The target is a metallopeptidase family protein from Desulfomonile tiedjei, and the starting design is a 93-residue helical minibinder. Every structure and binding outcome here comes from prediction, not measurement.

Target: MTPELFNKAVAKAIEELPAIFQEKMENVEVIVEDFPDRETMESLQLASRWELLGLYVGVPISQRSVFAATYLPDRIYLYRRPIIAAAGSSHMIVTAVRDVLLHEIGHHFGFDDEELGKMTGEDR

Starting design: SDAIEALLEFLEAAIKAEPSERRRMIRRFKAEYEAGPDDIGAIVAPIILGGLENVDDDDFPEYAGFLRRMLERVDADELPELAERLRAYLRYR

This is the structural model for those sequences.
């Protein structure tokens, strides 16, 4: 799957998120990369670059009040090649991206896996 | 299960094989499970084999090695949870 087709799958996955999560996405920049970089690998102590499908990077709101100059948008990294491999087929890529987004955003905002499952229905 | 053991043996052989042989190996192994029993192995095998077909030849040994290590950590008594683990395995780190 080409990067262009993958980016279309990302846009579709965002549209399929529950409304509360779509609101959260308004303040988040989505960045697509082929694999996590070396700094990310070392920081998270990953044994394989295939382990990581996505990563939420942001400063907790409680810390932002001290450093106004650090009010950059939060970022979600989506790792294209691991996601494509994990999806197992091209028609499952939208579902795989949506699941990554739900879990990255959901855990950042304090939802557990049970709560996320109730919001998505069939996936849980 | 027998399906997980077969997958581990397949991955070990496929890592050592030439790229042209890998596609034939995947097709043969996949055909063995297309009409197979309705169990967790039948669900897991198509997902894993689909992923192997979607990675580049240069990435194949690394990705297959990663899958092998992940499957080696799964207890045979935990087969019903394996499909959930594969879908959830790479969600967040």

The binder's fourth helix lies against a target loop, with Asp59, Glu62, Tyr63 and Phe66 gathered around target Trp50. Asp59 and Glu62 also form salt bridges with target Arg81 and Arg49, respectively. Binder Asn54 rests on target Ile84, Val55 on target Trp50 and Ala85, and Arg93 on target Leu52. Each variant is built on and compared with the reference, the best design so far.

## Variant 1

Phe66→Leu with Arg91→Val is predicted to weaken binding sharply. Phe66 covers target Ser48, Trp50 and Glu51, whereas Arg91 only grazes the target. The variant has no reliable placement, so the lost aromatic ring is only a suspect.

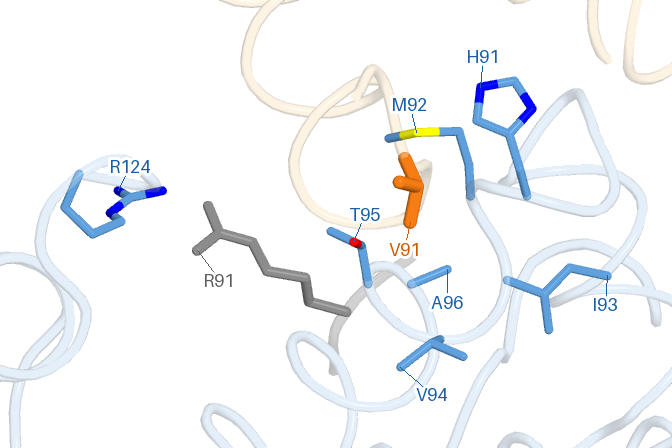
Arg91→Val overlaid on the earlier pose near target residues 91–96 and Arg124, with the old side chain gray, the new orange and the target blue. Dashes in these pictures mark polar contacts in a single prediction; the discussion ignores those that don't recur across predictions.

## Variant 2

Ala83→Leu, Leu90→Phe and Arg91→Leu are predicted to strengthen binding, giving a new reference. The binder repositions, and the faint contacts of positions 90 and 91 fade. None of the new side chains touches the target steadily, leaving the gain unexplained.

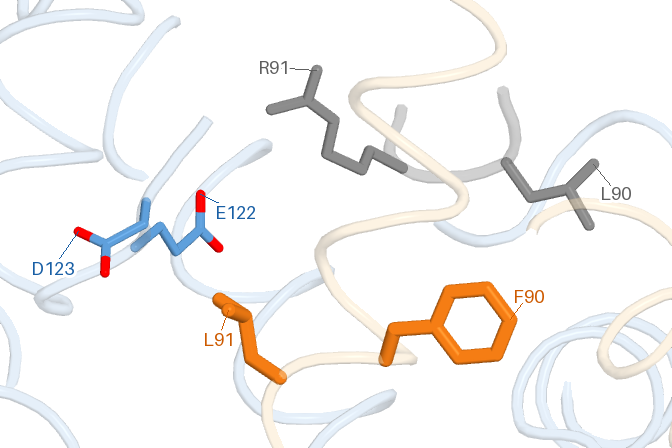
Arg91→Leu and Leu90→Phe near target Glu122 and Asp123, with the old binder overlaid on the new pose.

## Variant 3

Gly51→Ala, Asn54→Asp and Glu62→Asp greatly weaken predicted binding, and no dependable pose emerges. In the reference, Asn54 hydrogen-bonds to the backbone of target Ile84, and Gly51 lies near target Ala85 and Gly88. Aspartate lacks asparagine's donor group, and an added methyl could crowd this spot.

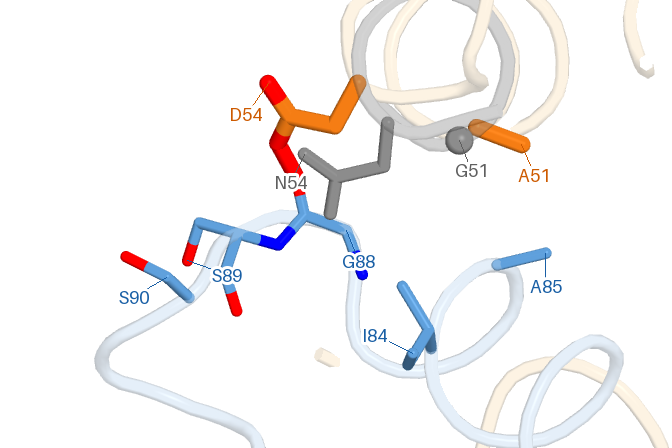
Asn54→Asp and Gly51→Ala beside target Ile84, Ala85 and Gly88.

## Variant 4

With Pro19→Val and Glu62→Asp, binding is predicted to strengthen, and both are kept. Asp62 retains the salt bridge to target Arg49 and trades packing on target Trp50 for a hydrogen bond. The pose shifts, and Asn54 gains a hydrogen bond to the target Ser90 backbone. Val19 is outside the interface. Asp62 alone therefore seems unlikely to explain variant 3.

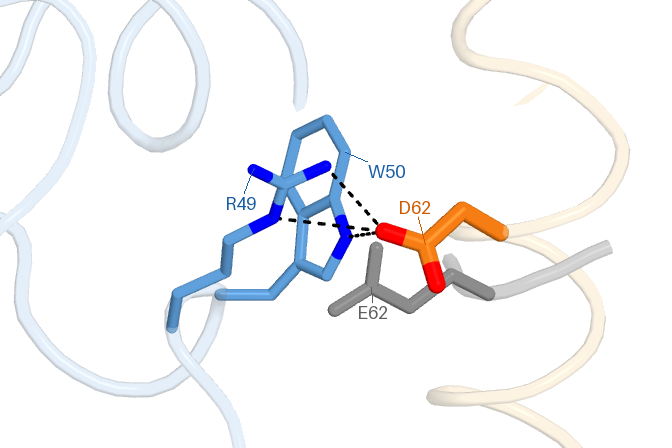
Glu62→Asp beside target Arg49 and Trp50.

## Variant 5

Phe66→Glu and Leu91→Gln cause a large predicted loss of binding, with no trustworthy pose. Leu91 makes only glancing contacts. Glutamate at 66 would replace a broad nonpolar face with a negative charge near target Glu51, a plausible mismatch.

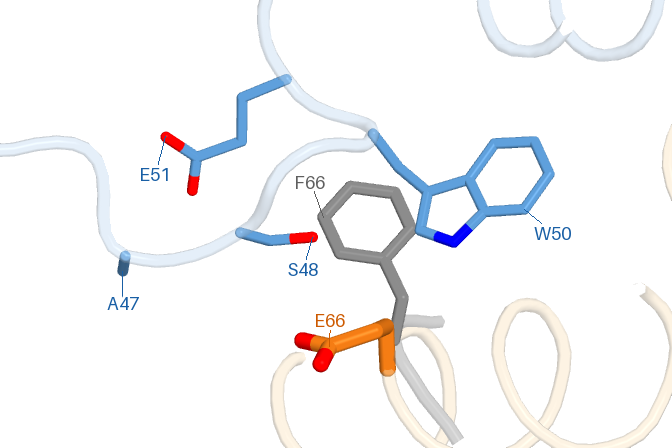
Phe66→Glu beside target Ser48, Trp50 and Glu51.

## Variant 6

Ala88→His plus Phe90→Glu is predicted to strengthen binding and becomes the reference. His88 brushes target Arg124, while Glu90 loses the phenylalanine's light touch on target Ala86. As the binder moves, its Tyr89 leaves target Glu51 for Asp99. This rearrangement may matter more than either new side chain.

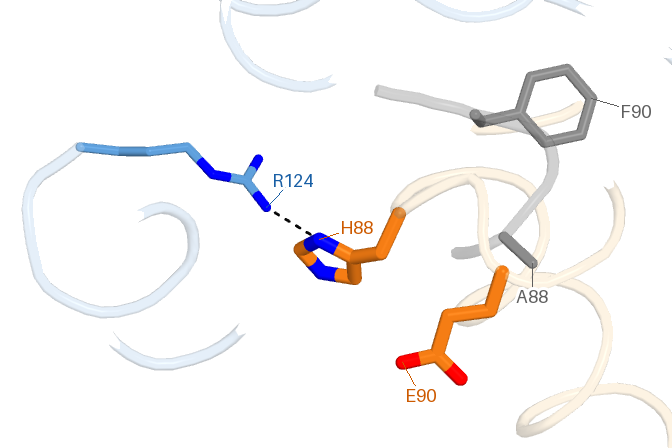
Phe90→Glu and Ala88→His near target Arg124, with the old binder overlaid on the new pose.

## Variant 7

Asp62→Asn and Tyr92→Gln are predicted to weaken binding substantially. Neutral Asn62 loses the salt bridge to target Arg49 and the hydrogen bond to Trp50, suggesting that the charge matters. Gln92 also gives up the tyrosine's packing on target Glu51 and merely skims target Leu44.

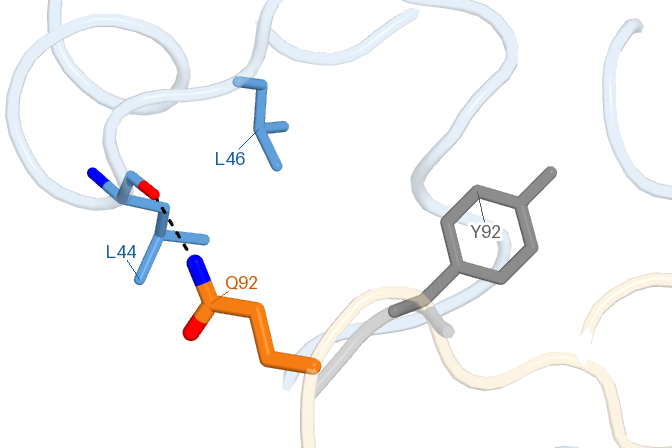
Tyr92→Gln near target Leu44 and Leu46, with the old binder overlaid on the new pose.

## Variant 8

After Gly51→Gln, Tyr63→Met and Arg93→Gln, predicted binding is far weaker and the pose is uncertain. The mutations remove the ring resting on target Trp50 and Ala85, replace the arginine resting on target His103, and add bulk near target Gly88. Any could contribute.

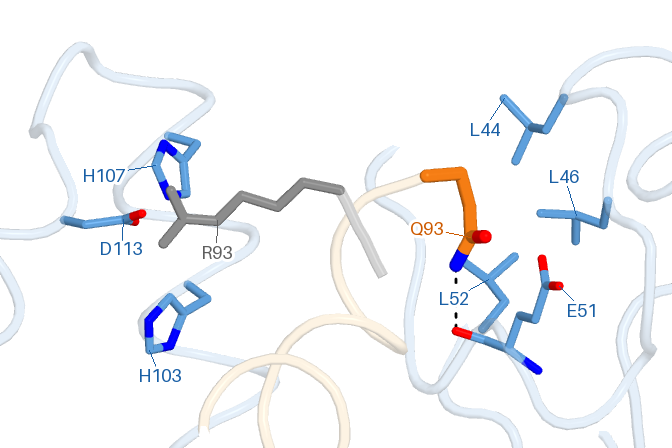
Arg93→Gln near target Glu51, Leu52, His103 and Asp113.

## Variant 9

Ile43→Arg, Asn54→Met and Asp62→Glu strengthen predicted binding, and all enter the reference. Met54 gives up asparagine's backbone hydrogen bonds but still lies against target Ile84, Gly88 and Ser89, so nonpolar packing apparently suffices. The longer Glu62 keeps its polar contacts and again packs against target Trp50. Arg43 has no lasting target contact.

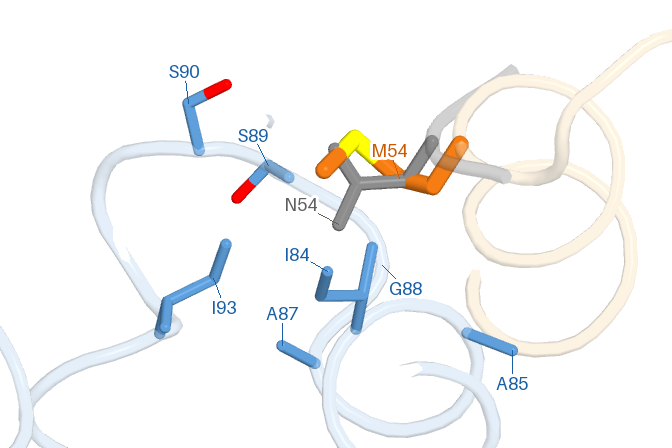
Asn54→Met beside target Ile84, Gly88, Ser89 and Ser90.

## Variant 10

Glu12→Asp, Ile47→Asn and Tyr63→Ala are predicted to weaken binding severely. Only position 63 is at the interface, where alanine still meets target Trp50 but no longer reaches Ala85. Binder Val55 also loses target Ala85, and Glu62 loses its hydrogen bond while settling against target Arg49. The tyrosine may brace its neighbors, although the other mutations could disturb the fold.

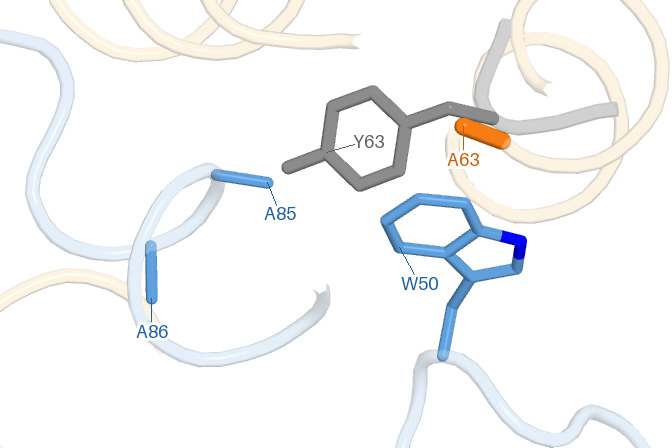
Tyr63→Ala beside target Trp50, Ala85 and Ala86.

## Variant 11

His88→Trp, Tyr92→Phe and Arg93→His leave predicted binding essentially unchanged, so the reference stays. The pose shifts: position 88 loses its hydrogen bond and packing with target Arg124, and position 92 leaves target Leu52 to graze Glu122. Position 93 loses a faint contact with target Asp113. These peripheral contacts appear dispensable.

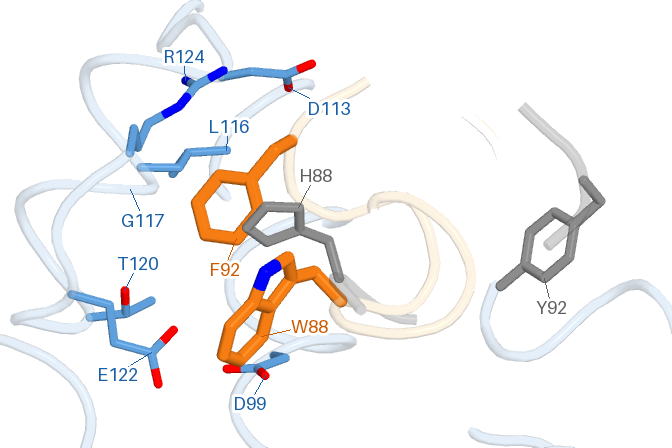
Tyr92→Phe and His88→Trp near target Glu122 and Arg124, with the old binder overlaid on the new pose.

## Variant 12

Glu62→Leu, Phe66→His and Tyr92→Phe bring a steep predicted drop in binding, without a credible pose. Leucine cannot form a salt bridge with target Arg49, and histidine offers target Trp50 a smaller, more polar ring. Phe92 is the less likely cause, having been tolerated in variant 11.

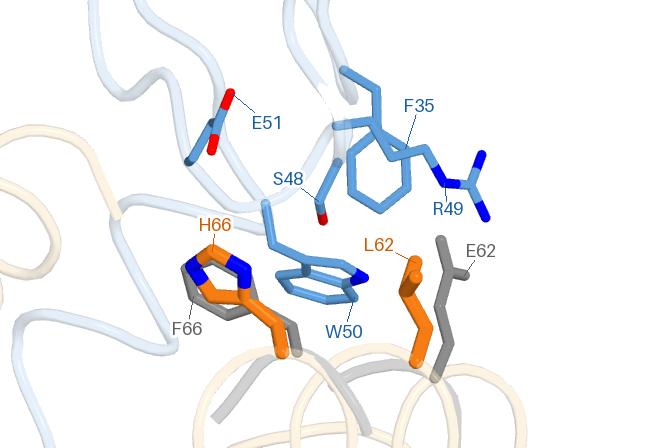
Phe66→His and Glu62→Leu overlaid on the earlier pose beside target Arg49, Trp50 and Glu51.

## Variant 13

Phe66→Leu, Leu91→Trp and Tyr92→Val are predicted to weaken binding. Leu66 keeps target Ser48 and Trp50 but loses Glu51, consistent with leucine covering less surface. Val92 loses target Leu52, and Trp91 finds no steady partner. Extra packing of Glu62 on target Arg49 and a salt bridge from Arg93 to target Glu104 do not compensate.

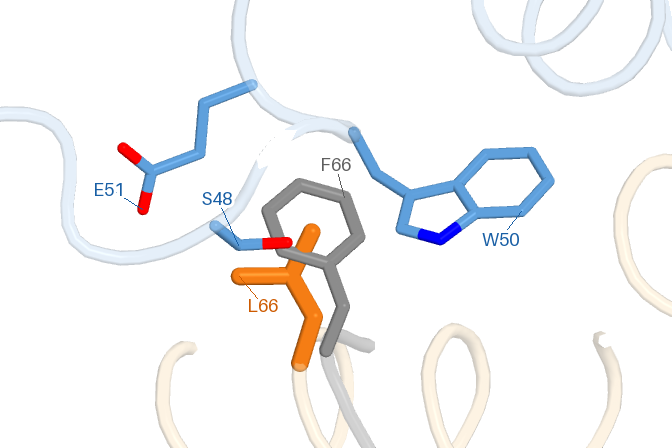
Phe66→Leu beside target Ser48, Trp50 and Glu51.

## Variant 14

With Met54→Ser and Tyr63→Val, predicted binding falls greatly and the binder cannot be placed reliably. Both side chains shrink, probably leaving too little to cover target Ile84 to Ser89 from position 54, or target Trp50 and Ala85 from position 63.

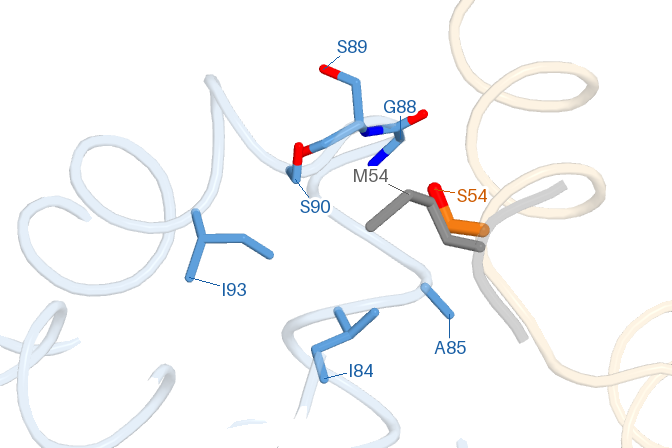
Met54→Ser beside target Ile84, Gly88 and Ser89.

## Variant 15

Arg69→Phe with Tyr89→Gly is predicted to weaken binding drastically, leaving the pose unresolved. Arg69 only skims target Ser48, but Tyr89 spans target Ala86, Ala87, Ala96 and Asp99. Removing that ring, and making the loop more flexible, is the likelier cause.

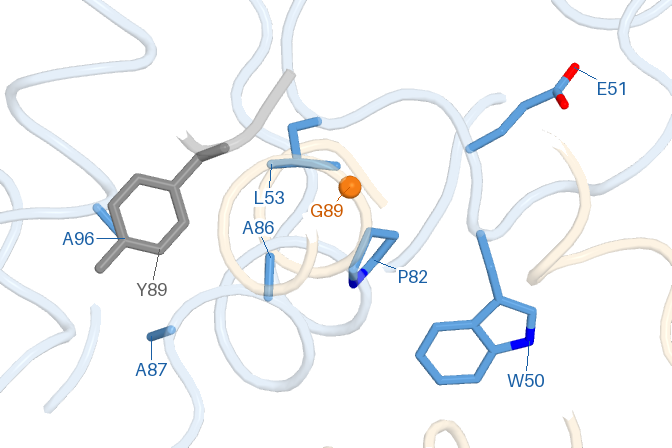
Tyr89→Gly overlaid on the earlier pose near target Ala86, Ala87 and Ala96.

## Variant 16

Glu62→Gly, Tyr63→Phe and Glu90→Lys produce much weaker predicted binding and no convincing pose. Glycine removes the partner of target Arg49 and may destabilize the helix. Lys90 replaces a glutamate that hydrogen-bonds to target His103 but sits near the like-charged target Asp113. The effect of losing Tyr63's hydroxyl cannot be separated from these changes.

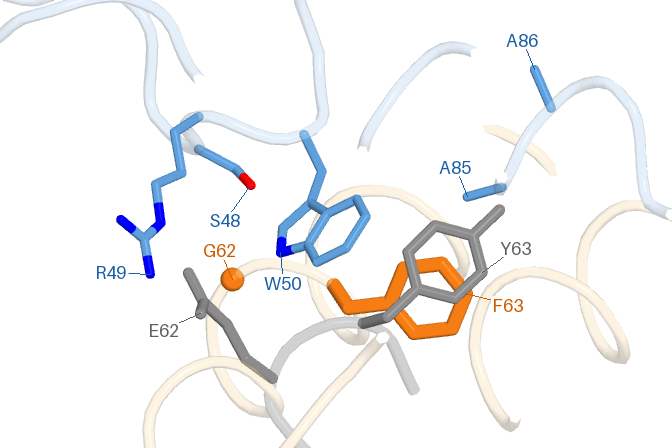
Tyr63→Phe and Glu62→Gly beside target Arg49, Trp50 and Ala85.

## What the target favors

The best design is variant 9, with a confidently modeled interface and much stronger predicted binding than the start. It carries Pro19→Val, Ile43→Arg, Asn54→Met, Ala83→Leu, Ala88→His, Leu90→Glu and Arg91→Leu, with Glu62 restored.

Final design: SDAIEALLEFLEAAIKAEVSERRRMIRRFKAEYEAGPDDIGARVAPIILGGLEMVDDDDFPEYAGFLRRMLERVDADELPELLERLRHYELYR

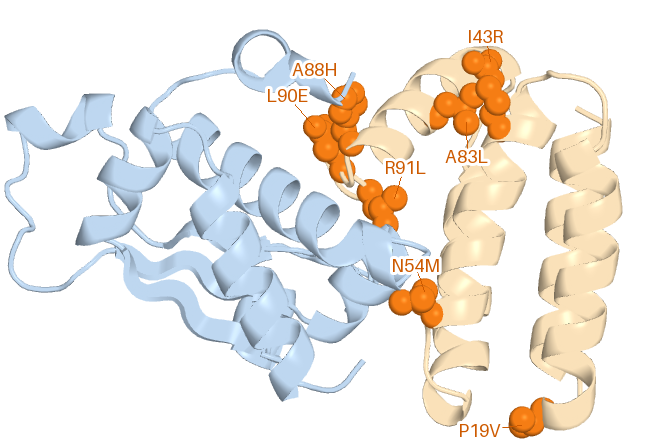
The final complex, with the target pale blue, the binder pale orange and side chains that differ from the start as orange spheres.

No mutation is tested alone, so these preferences are inferred. The predictions favor enclosing target Trp50 with binder Tyr63 and Phe66, supported by Val55 and Asp59, which is never varied and pairs with target Arg81. Position 62 suits either glutamate or aspartate, facing target Arg49. Methionine or asparagine at 54 covers target Ile84, Gly88 and Ser89, and the ring of Tyr89 supplies a further patch around target Ala86 and Ala96. Contacts from binder positions 88, 92 and 93 appear more forgiving.

The predictions disfavor variants that neutralize position 62, replace Tyr63 or Phe66, enlarge Gly51, put aspartate or serine at 54, or remove the Tyr89 side chain.